# Shaping an antibody against acyl carrier protein 3

A phenylalanine sits in a loop of acyl carrier protein 3 from Ralstonia nicotianae, with arginines beside it and aliphatic and acidic residues nearby. What should an antibody Fv offer such a surface? Every structure and binding outcome here is computed, not measured.

Target sequence: MSNPTVLDQIRHIIAQALDKPVETIHAEQSFRRDLGADSLDSVEIVMAIEDQFAVEFDEDSTAAVDTVQDLVTYIEAALASRGAQTA

Starting design: VH: QVQLVQSGGGLVQPGGSLRVSCAASGFTFTNYAMDWVRQAPGKGFEWVGRSNNFIKNFTTEYAASVRGRFTISRHTSEDLLYLELNTVKTEDTAVYFCAREGWSSPIPFLSTYYLDIWGQGTMVTVSS VL: DIQMTQSPSSVSASVGDRVIITCRASQGIDDELAWYQQKPGRAPRLLIYDASKLQSGVPSRFSGRGSGTEFTLTINSLQPEDFATYYCQQNDESYATFGGGTKVEIK

Folding the sequences together gives this model.
Amino acid sequence: MSNPTVLDQIRHIIAQALDKPVETIHAEQSFRRDLGADSLDSVEIVMAIEDQFAVEFDEDSTAAVDTVQDLVTYIEAALASRGAQTA
Amino acid sequence: QVQLVQSGGGLVQPGGSLRVSCAASGFTFTNYAMDWVRQAPGKGFEWVGRSNNFIKNFTTEYAASVRGRFTISRHTSEDLLYLELNTVKTEDTAVYFCAREGWSSPIPFLSTYYLDIWGQGTMVTVSS
Amino acid sequence: DIQMTQSPSSVSASVGDRVIITCRASQGIDDELAWYQQKPGRAPRLLIYDASKLQSGVPSRFSGRGSGTEFTLTINSLQPEDFATYYCQQNDESYATFGGGTKVEIK
């Protein structure tokens, strides 16, 4: 049995924050243009991700996050960096 | 202490090639999209293109006027941004600026870009 | 592509004057507009982002207003260092489109 991917976990967080079915959340979607997220949605999603993955968002790094895939890539990089340091 | 310092440029004949460079310091270079914008003598600005940040794997985008002739690239370990001008035309004569895409606000995912830090400009003259 | 139209193309003004520069977008861009100042032979300087937010280090005599398709930059009490060319730039799309510029000259 495979563990849920970072993408799957992020899709569930987004679906809950936006009150949308998880199957409508796709990697290529833009938060602003496609998902229609507002500033409150973004804060809720950030908080949920920080709790879920035990990471802290860096303002510089979030500057270019536009799509769900961008966010997945950022989190995967953060988790990979943490694992390399601690083994 | 955030700055962009440009080099290269100069005189080139039509059909020729040259490269302009932009050295970044004082910020995490790979975290920012970087733009090239040009200004013909006595004219306004024309966006030339962009190198996206590491999240988008430094993919590039170009204005139609230069697509296929210009190439944007990075040397990420040295914090250098390049613009290679190939098959140049007299209408490419301009001051070329590199610029960093800054943030509209700390609200993630919804930020828009604006050019918050600019290099000093590099003159490229295409003379027939 | 979104086209940006600035007016006036130039204005002659005296120190202490109130100067208003207008920028119009060919389609709605919400508040995703920046203003830049450029002095001759120099790189541009960001003044205003998101239509109305003042960049750090920019004097409070500069202000921006607008949303949608119509935007203004106001200099409330023109100073000698404010004689320059001003450009608007839309940032609603993944590319930058600039207005044609407004030159502010001493009267």

HC and LC mark the antibody's heavy and light chains, each numbered sequentially. Residues without either prefix belong to the target. Each mutant is built on and compared with the working design, the best so far.

## 1. What does HC Y32R/W103I/F109S do?

Predicted affinity decreases, and no reliable pose emerges. In the starting design, HC Tyr32 hydrogen-bonds to Asp60, HC Trp103 covers Ala63 and Ala64, and HC Phe109 in CDR-H3 occupies a hydrophobic pocket including Phe31, Ile45, Val46 and Leu71. Serine probably cannot fill that space, though any of the edits could be responsible.

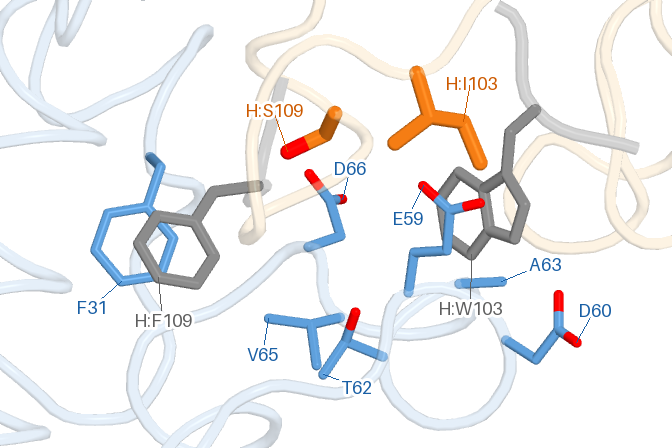
HC F109S/W103I near Phe31, Thr62 and Ala63, with old side chains gray, new ones orange and target residues blue. Dashes in these pictures mark polar contacts in a single prediction; the text follows the consensus of the predictions, so the two can differ.

## 2. Does HC N53T in CDR-H2 matter?

Predicted affinity holds steady, so the working design stays. Asparagine and threonine both merely graze Ala64, suggesting that this position contributes little.

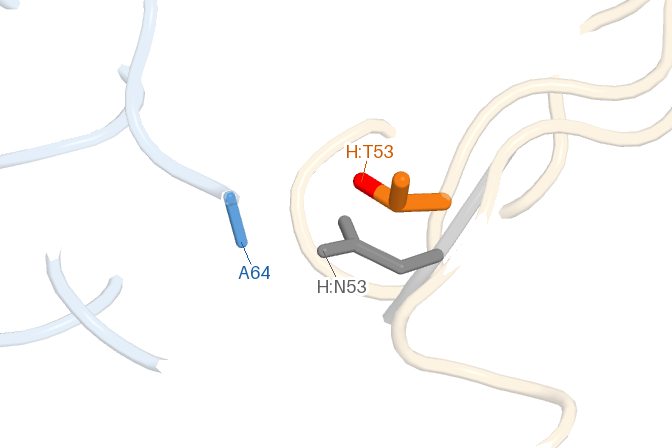
HC N53T beside Ala64.

## 3. How do larger aromatics fare in HC I107F/F109W?

They decrease predicted affinity. HC Ile107 had rested against Ser39, and HC Phe109 in the pocket. Tryptophan may be too bulky there, but with paired edits and an uncertain pose, that is conjecture.

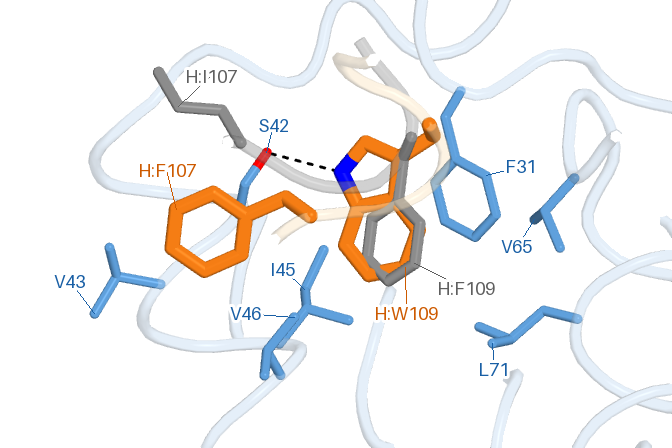
HC F109W/I107F near Phe31, Ile45 and Val46.

## 4. What about tyrosines, with HC F109Y / LC D92Y?

Predicted affinity decreases, without a trustworthy pose. LC Asp92 in CDR-L3 had only brushed Arg32. At HC 109, tyrosine would bring a hydroxyl among nonpolar side chains, a plausible but unisolated cost.

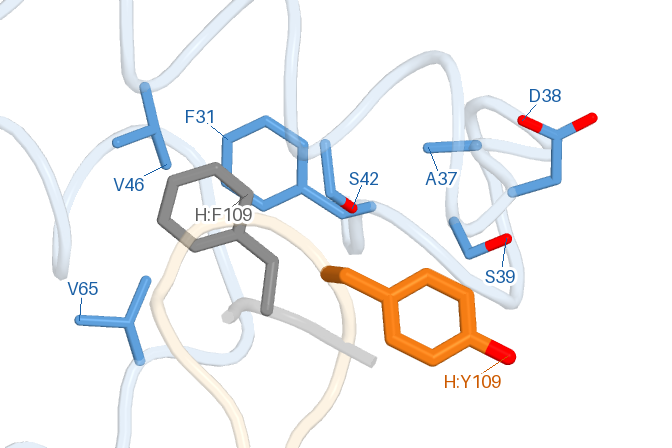
HC F109Y near Phe31, Ser42 and Val46.

## 5. What follows from HC Y32G/K56G/W103D?

The result is a decrease in predicted affinity, and the pose is unresolved. The glycines remove side chains that hydrogen-bonded to Asp60 and salt-bridged to Asp70. Aspartate replaces the ring over Ala63 and Ala64, and might be repelled by the acids nearby.

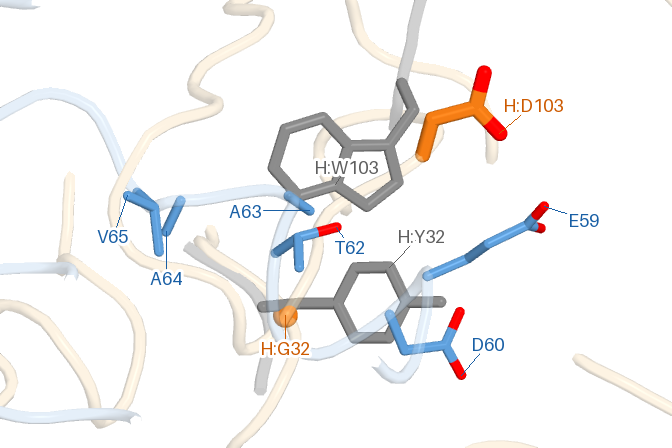
HC W103D/Y32G laid onto the earlier design's pose, near Glu59, Asp60 and Ala63.

## 6. What happens with HC P106Y in CDR-H3?

Predicted affinity increases, and this mutant becomes the working design. Proline touched only Glu59, whereas tyrosine extends across Glu59, Asp60 and Ala63. The broader ring probably helps by covering more surface.

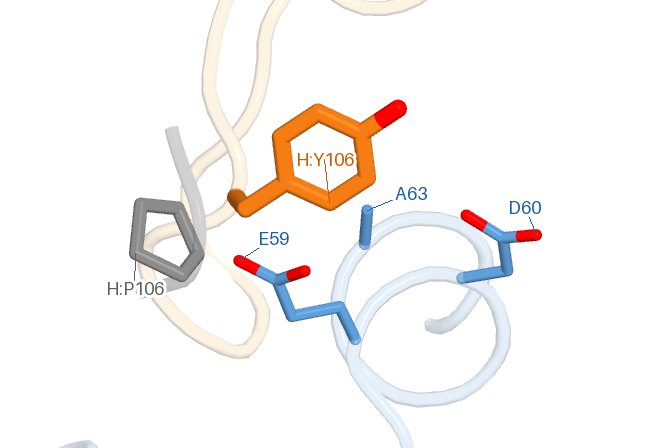
HC P106Y beside Glu59, Asp60 and Ala63.

## 7. How does HC F109L / LC D92W compare?

It increases predicted affinity, and both edits are kept. HC Leu109 retains Phe31, Ile45, Val46 and Leu71, giving up Ser42, Val65 and a backbone hydrogen bond with Thr62. LC Trp92 lies against Arg33 and makes a backbone hydrogen bond to it, where aspartate hardly reached. Tryptophan's flat face suits arginine, but neither edit can be credited alone.

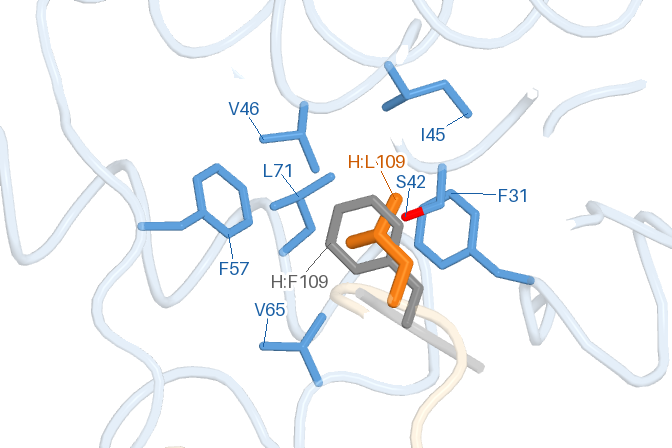
HC F109L among Phe31, Ile45, Val46 and Leu71.

## 8. What comes of HC N31I/Y113F?

An increase in predicted affinity carries both edits forward. HC Ile31 in CDR-H1 rests against Asp60, which asparagine only skimmed. HC Phe113 in CDR-H3 settles over Ala63 and Ala64, where tyrosine had no lasting contact. Shedding the hydroxyl may suit these nonpolar alanines.

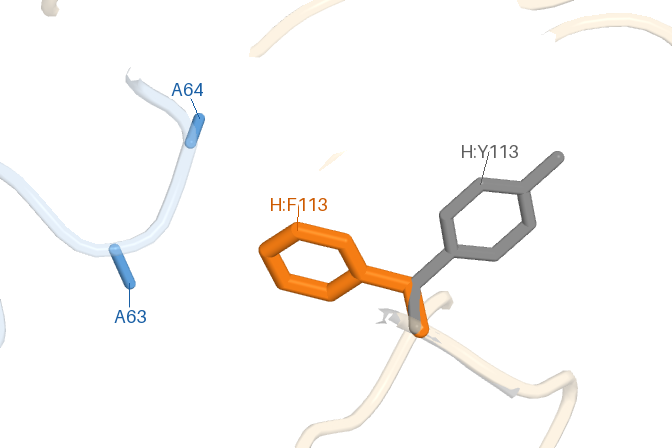
HC Y113F beside Ala63 and Ala64.

## 9. Where does HC L109F/S111Y / LC N91K lead?

Predicted affinity decreases sharply. The restored HC Phe109 adds Phe57 and Val65, and HC Tyr111 presses against Thr62 and Ala63, where serine made little contact. LC 91 shifts from grazing Arg32 to grazing Arg33.

Meanwhile, hydrogen bonds from HC Trp103 to Glu59 and HC Tyr106 to Thr62, present in the working design, disappear. Added bulk may displace the loop, and lysine brings positive charge toward the arginines.

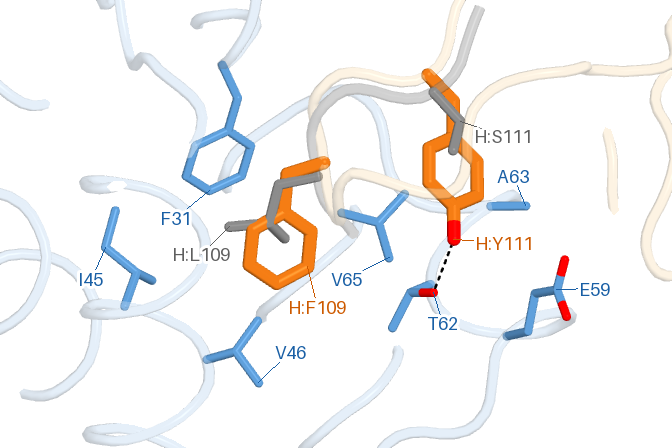
HC L109F/S111Y near Phe31, Val46, Thr62 and Ala63.

## 10. What do polar side chains bring in HC Y106N / LC W92R?

They bring a decrease in predicted affinity. HC Asn106 keeps Glu59 but loses Ala63 and the hydrogen bond to Thr62. LC Arg92 scarcely meets Arg33 and lacks tryptophan's backbone hydrogen bonds to Arg32 and Arg33. Both lost rings plausibly contribute.

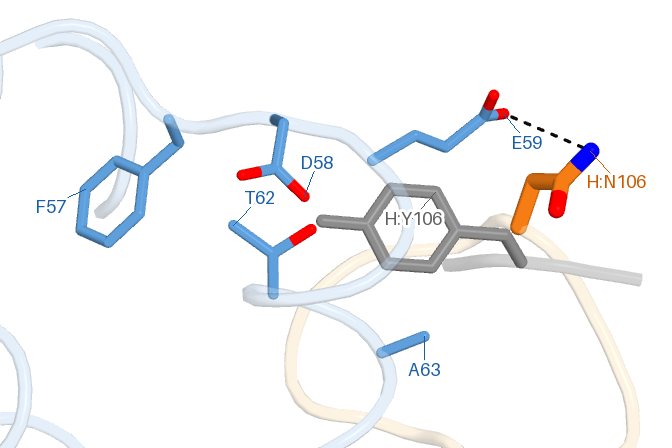
HC Y106N near Glu59, Thr62 and Ala63.

## 11. How does HC W103Y change things?

This single edit decreases predicted affinity. Tyrosine keeps Ala63 and adds Ala64, but loses tryptophan's packing and hydrogen bond with Glu59. The larger ring, with its NH donor, seems better placed to span the acid and Ala63.

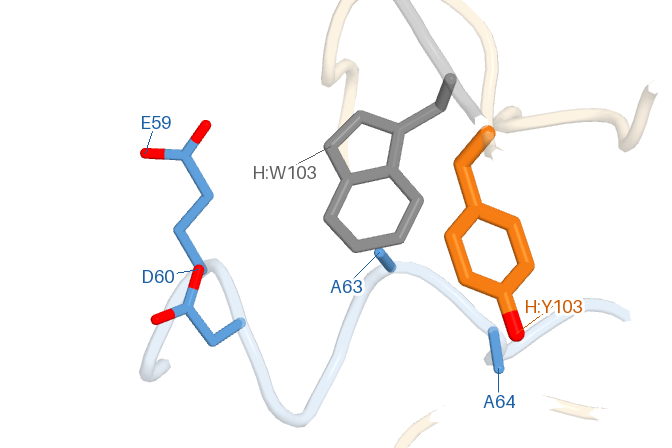
HC W103Y near Glu59, Ala63 and Ala64.

## 12. What is the effect of HC A33E in CDR-H1?

Predicted affinity is essentially unchanged, and the edit is set aside. Glutamate reaches Ala64, while alanine had no stable partner. A methyl group offers nothing to a charge, which may be why the contact adds little.

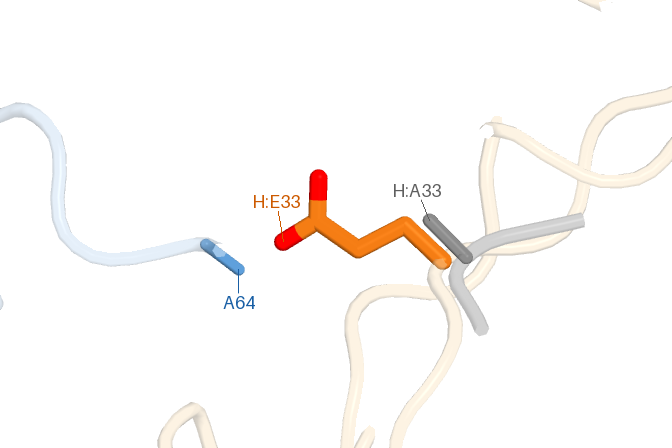
HC A33E beside Ala64.

## 13. And if the edits are HC W103Y/Y106R?

Predicted affinity decreases steeply. HC Tyr103 hydrogen-bonds to Asp60 instead of Glu59. HC Arg106 forms a salt bridge with Glu59 but abandons Thr62 and Ala63. Since HC W103Y alone costs less, arginine probably adds to the damage: an exposed ion pair may not repay the lost ring.

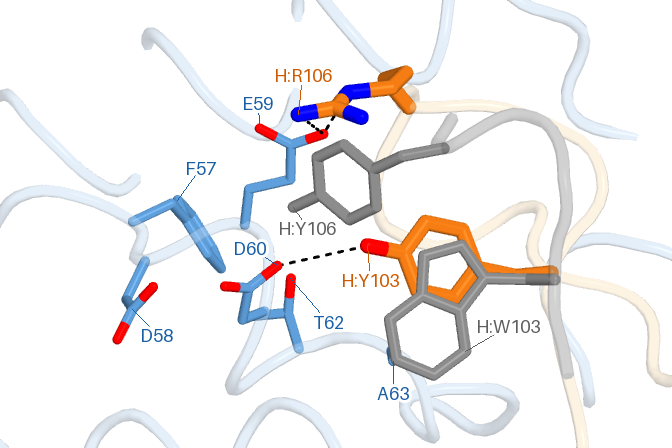
HC Y106R/W103Y near Glu59, Asp60, Thr62 and Ala63.

## 14. Does branching matter in HC I55L?

Predicted affinity increases, and leucine joins the working design. In CDR-H2, isoleucine touched only Tyr74, while leucine also reaches Ala64, Val65 and Asp70. Branching farther from the backbone apparently fits better, even though HC Trp103 loses its hydrogen bond to Glu59.

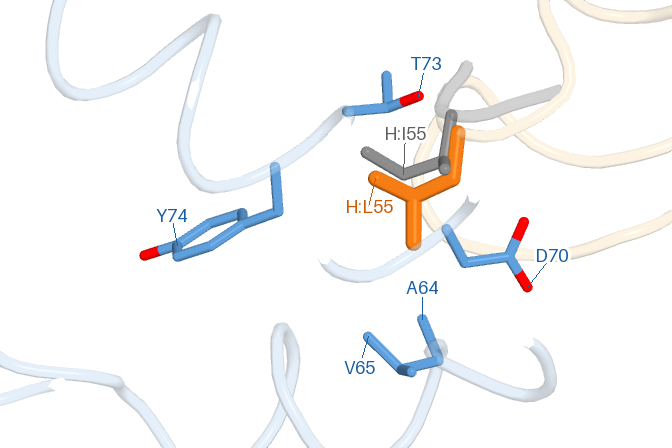
HC I55L near Ala64, Val65, Asp70 and Tyr74, with the old binder laid onto the new pose.

## 15. What does a methyl group do in HC S111T?

It increases predicted affinity and is retained. Serine lay against Ala63 and hydrogen-bonded to its backbone, yet threonine only brushes it, so local contacts do not explain the gain. Elsewhere, HC Trp103 recovers its bond to Glu59 and LC Glu32 its packing against Arg32, perhaps reflecting a subtly reshaped CDR-H3.

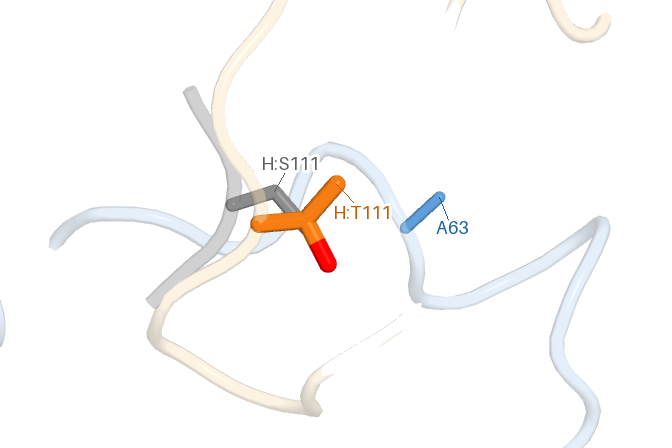
HC S111T beside Ala63.

## 16. How does HC F54I/S105N / LC N91T turn out?

Predicted affinity increases, and all three edits stay. HC 54 loses a faint contact with Ser61, HC 105 has no consistent partner either way, and LC 91 still skims Arg32. Neighboring LC Trp92 gains a backbone hydrogen bond to Arg33, but the cause of the improvement remains unclear.

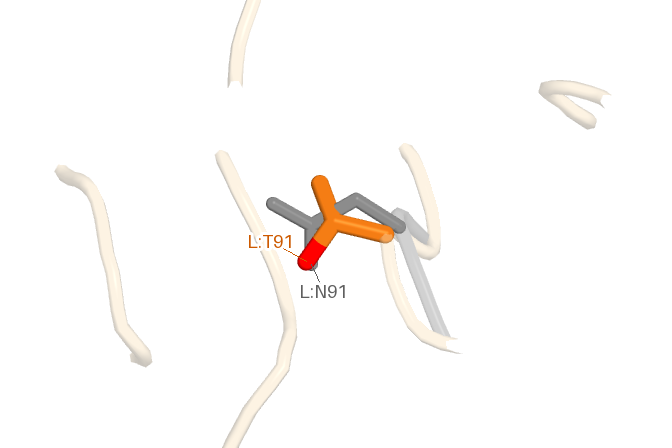
LC N91T, with no target residue close enough to be drawn.

## 17. What results from HC F113Y / LC E32F/W92R?

A large decrease in predicted affinity follows. HC Tyr113 leaves Ala63 and Ala64 to hydrogen-bond with Arg33. In CDR-L1, LC Phe32 touches both arginines but forfeits glutamate's salt bridge with Arg32. LC Arg92 loses tryptophan's backbone hydrogen bonds and puts like charge beside Arg33. Unfavorable electrostatics probably contribute.

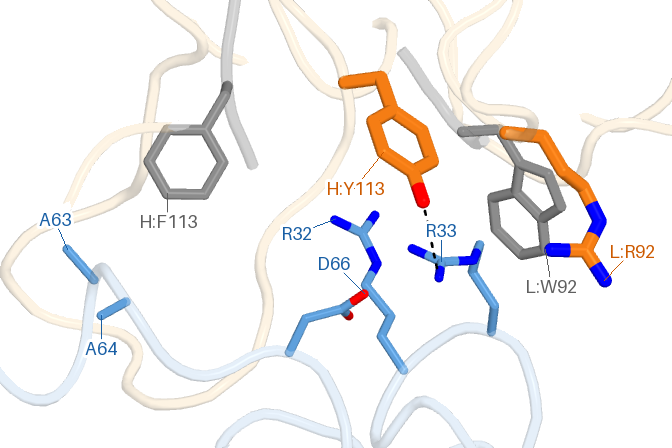
LC W92R / HC F113Y near Arg32, Arg33, Ala63 and Ala64.

## 18. What does HC P108L do in CDR-H3?

Predicted affinity decreases markedly. Leucine preserves the backbone hydrogen bond to Ser42 and the contact with Val46, and adds Phe57. However, HC Ile31 leaves Asp60, HC Leu55 leaves Ala64, and HC Trp103 loses its bond to Glu59. Proline's compact, rigid ring may hold the loop in a shape that serves the whole interface.

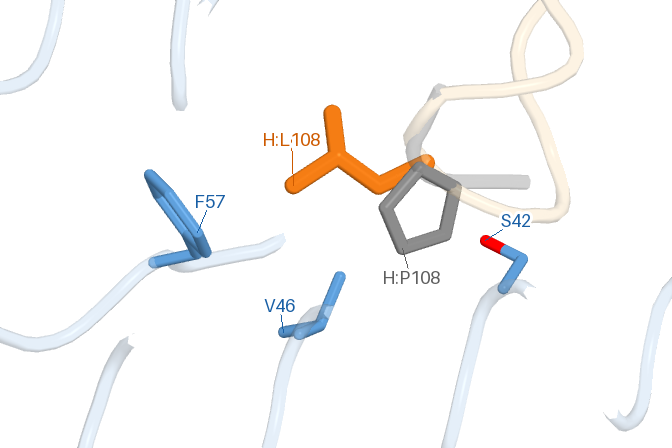
HC P108L near Ser42, Val46 and Phe57.

## What does this target want from a binder?

The best design is mutant 16, with a confidently modelled interface and a predicted affinity far above the start. It carries HC N31I/F54I/I55L/S105N/P106Y/F109L/S111T/Y113F and LC N91T/D92W.

Final design: VH: QVQLVQSGGGLVQPGGSLRVSCAASGFTFTIYAMDWVRQAPGKGFEWVGRSNNILKNFTTEYAASVRGRFTISRHTSEDLLYLELNTVKTEDTAVYFCAREGWSNYIPLLTTFYLDIWGQGTMVTVSS VL: DIQMTQSPSSVSASVGDRVIITCRASQGIDDELAWYQQKPGRAPRLLIYDASKLQSGVPSRFSGRGSGTEFTLTINSLQPEDFATYYCQQTWESYATFGGGTKVEIK

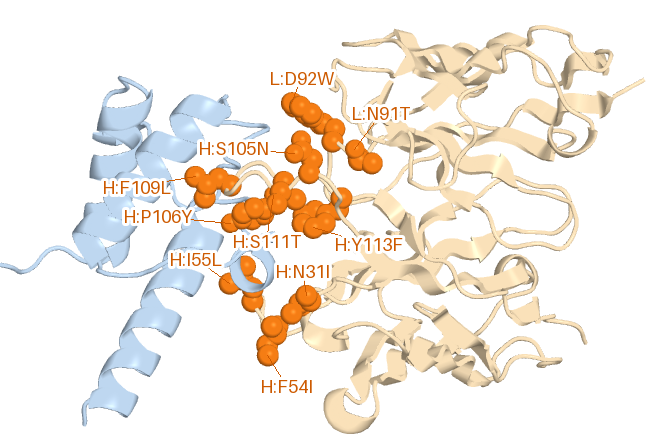
The final complex, with the target pale blue, the binder pale orange and side chains that differ from the start as orange spheres.

The predictions favor a hydrophobic CDR-H3 tip: proline at HC 108, leucine at HC 109 among Phe31, Ile45, Val46 and Leu71, and the untested HC Leu110 against Phe31 and its neighbors. Phenylalanine also fits at HC 109, while serine, tyrosine and tryptophan appear only in multi-edit mutants with lower predicted affinity.

Along Glu59 to Ala64, they favor aromatic rings: HC Trp103 and HC Tyr106, which combine packing with hydrogen bonds, and HC Phe113 over the alanines. Threonine is preferred to serine at HC 111. At the edge, HC Leu55 covers Val65 and Tyr74, HC Ile31 meets Asp60, and HC Lys56 pairs with Asp70.

Facing Arg32 and Arg33, the favored design offers LC Trp92 and the acids LC Glu32 and LC Glu93. The predictions argue against positive charge there, against replacing the rings at HC 103 and HC 106, and against trading HC Pro108 for leucine, whose extra contact comes with losses across the interface.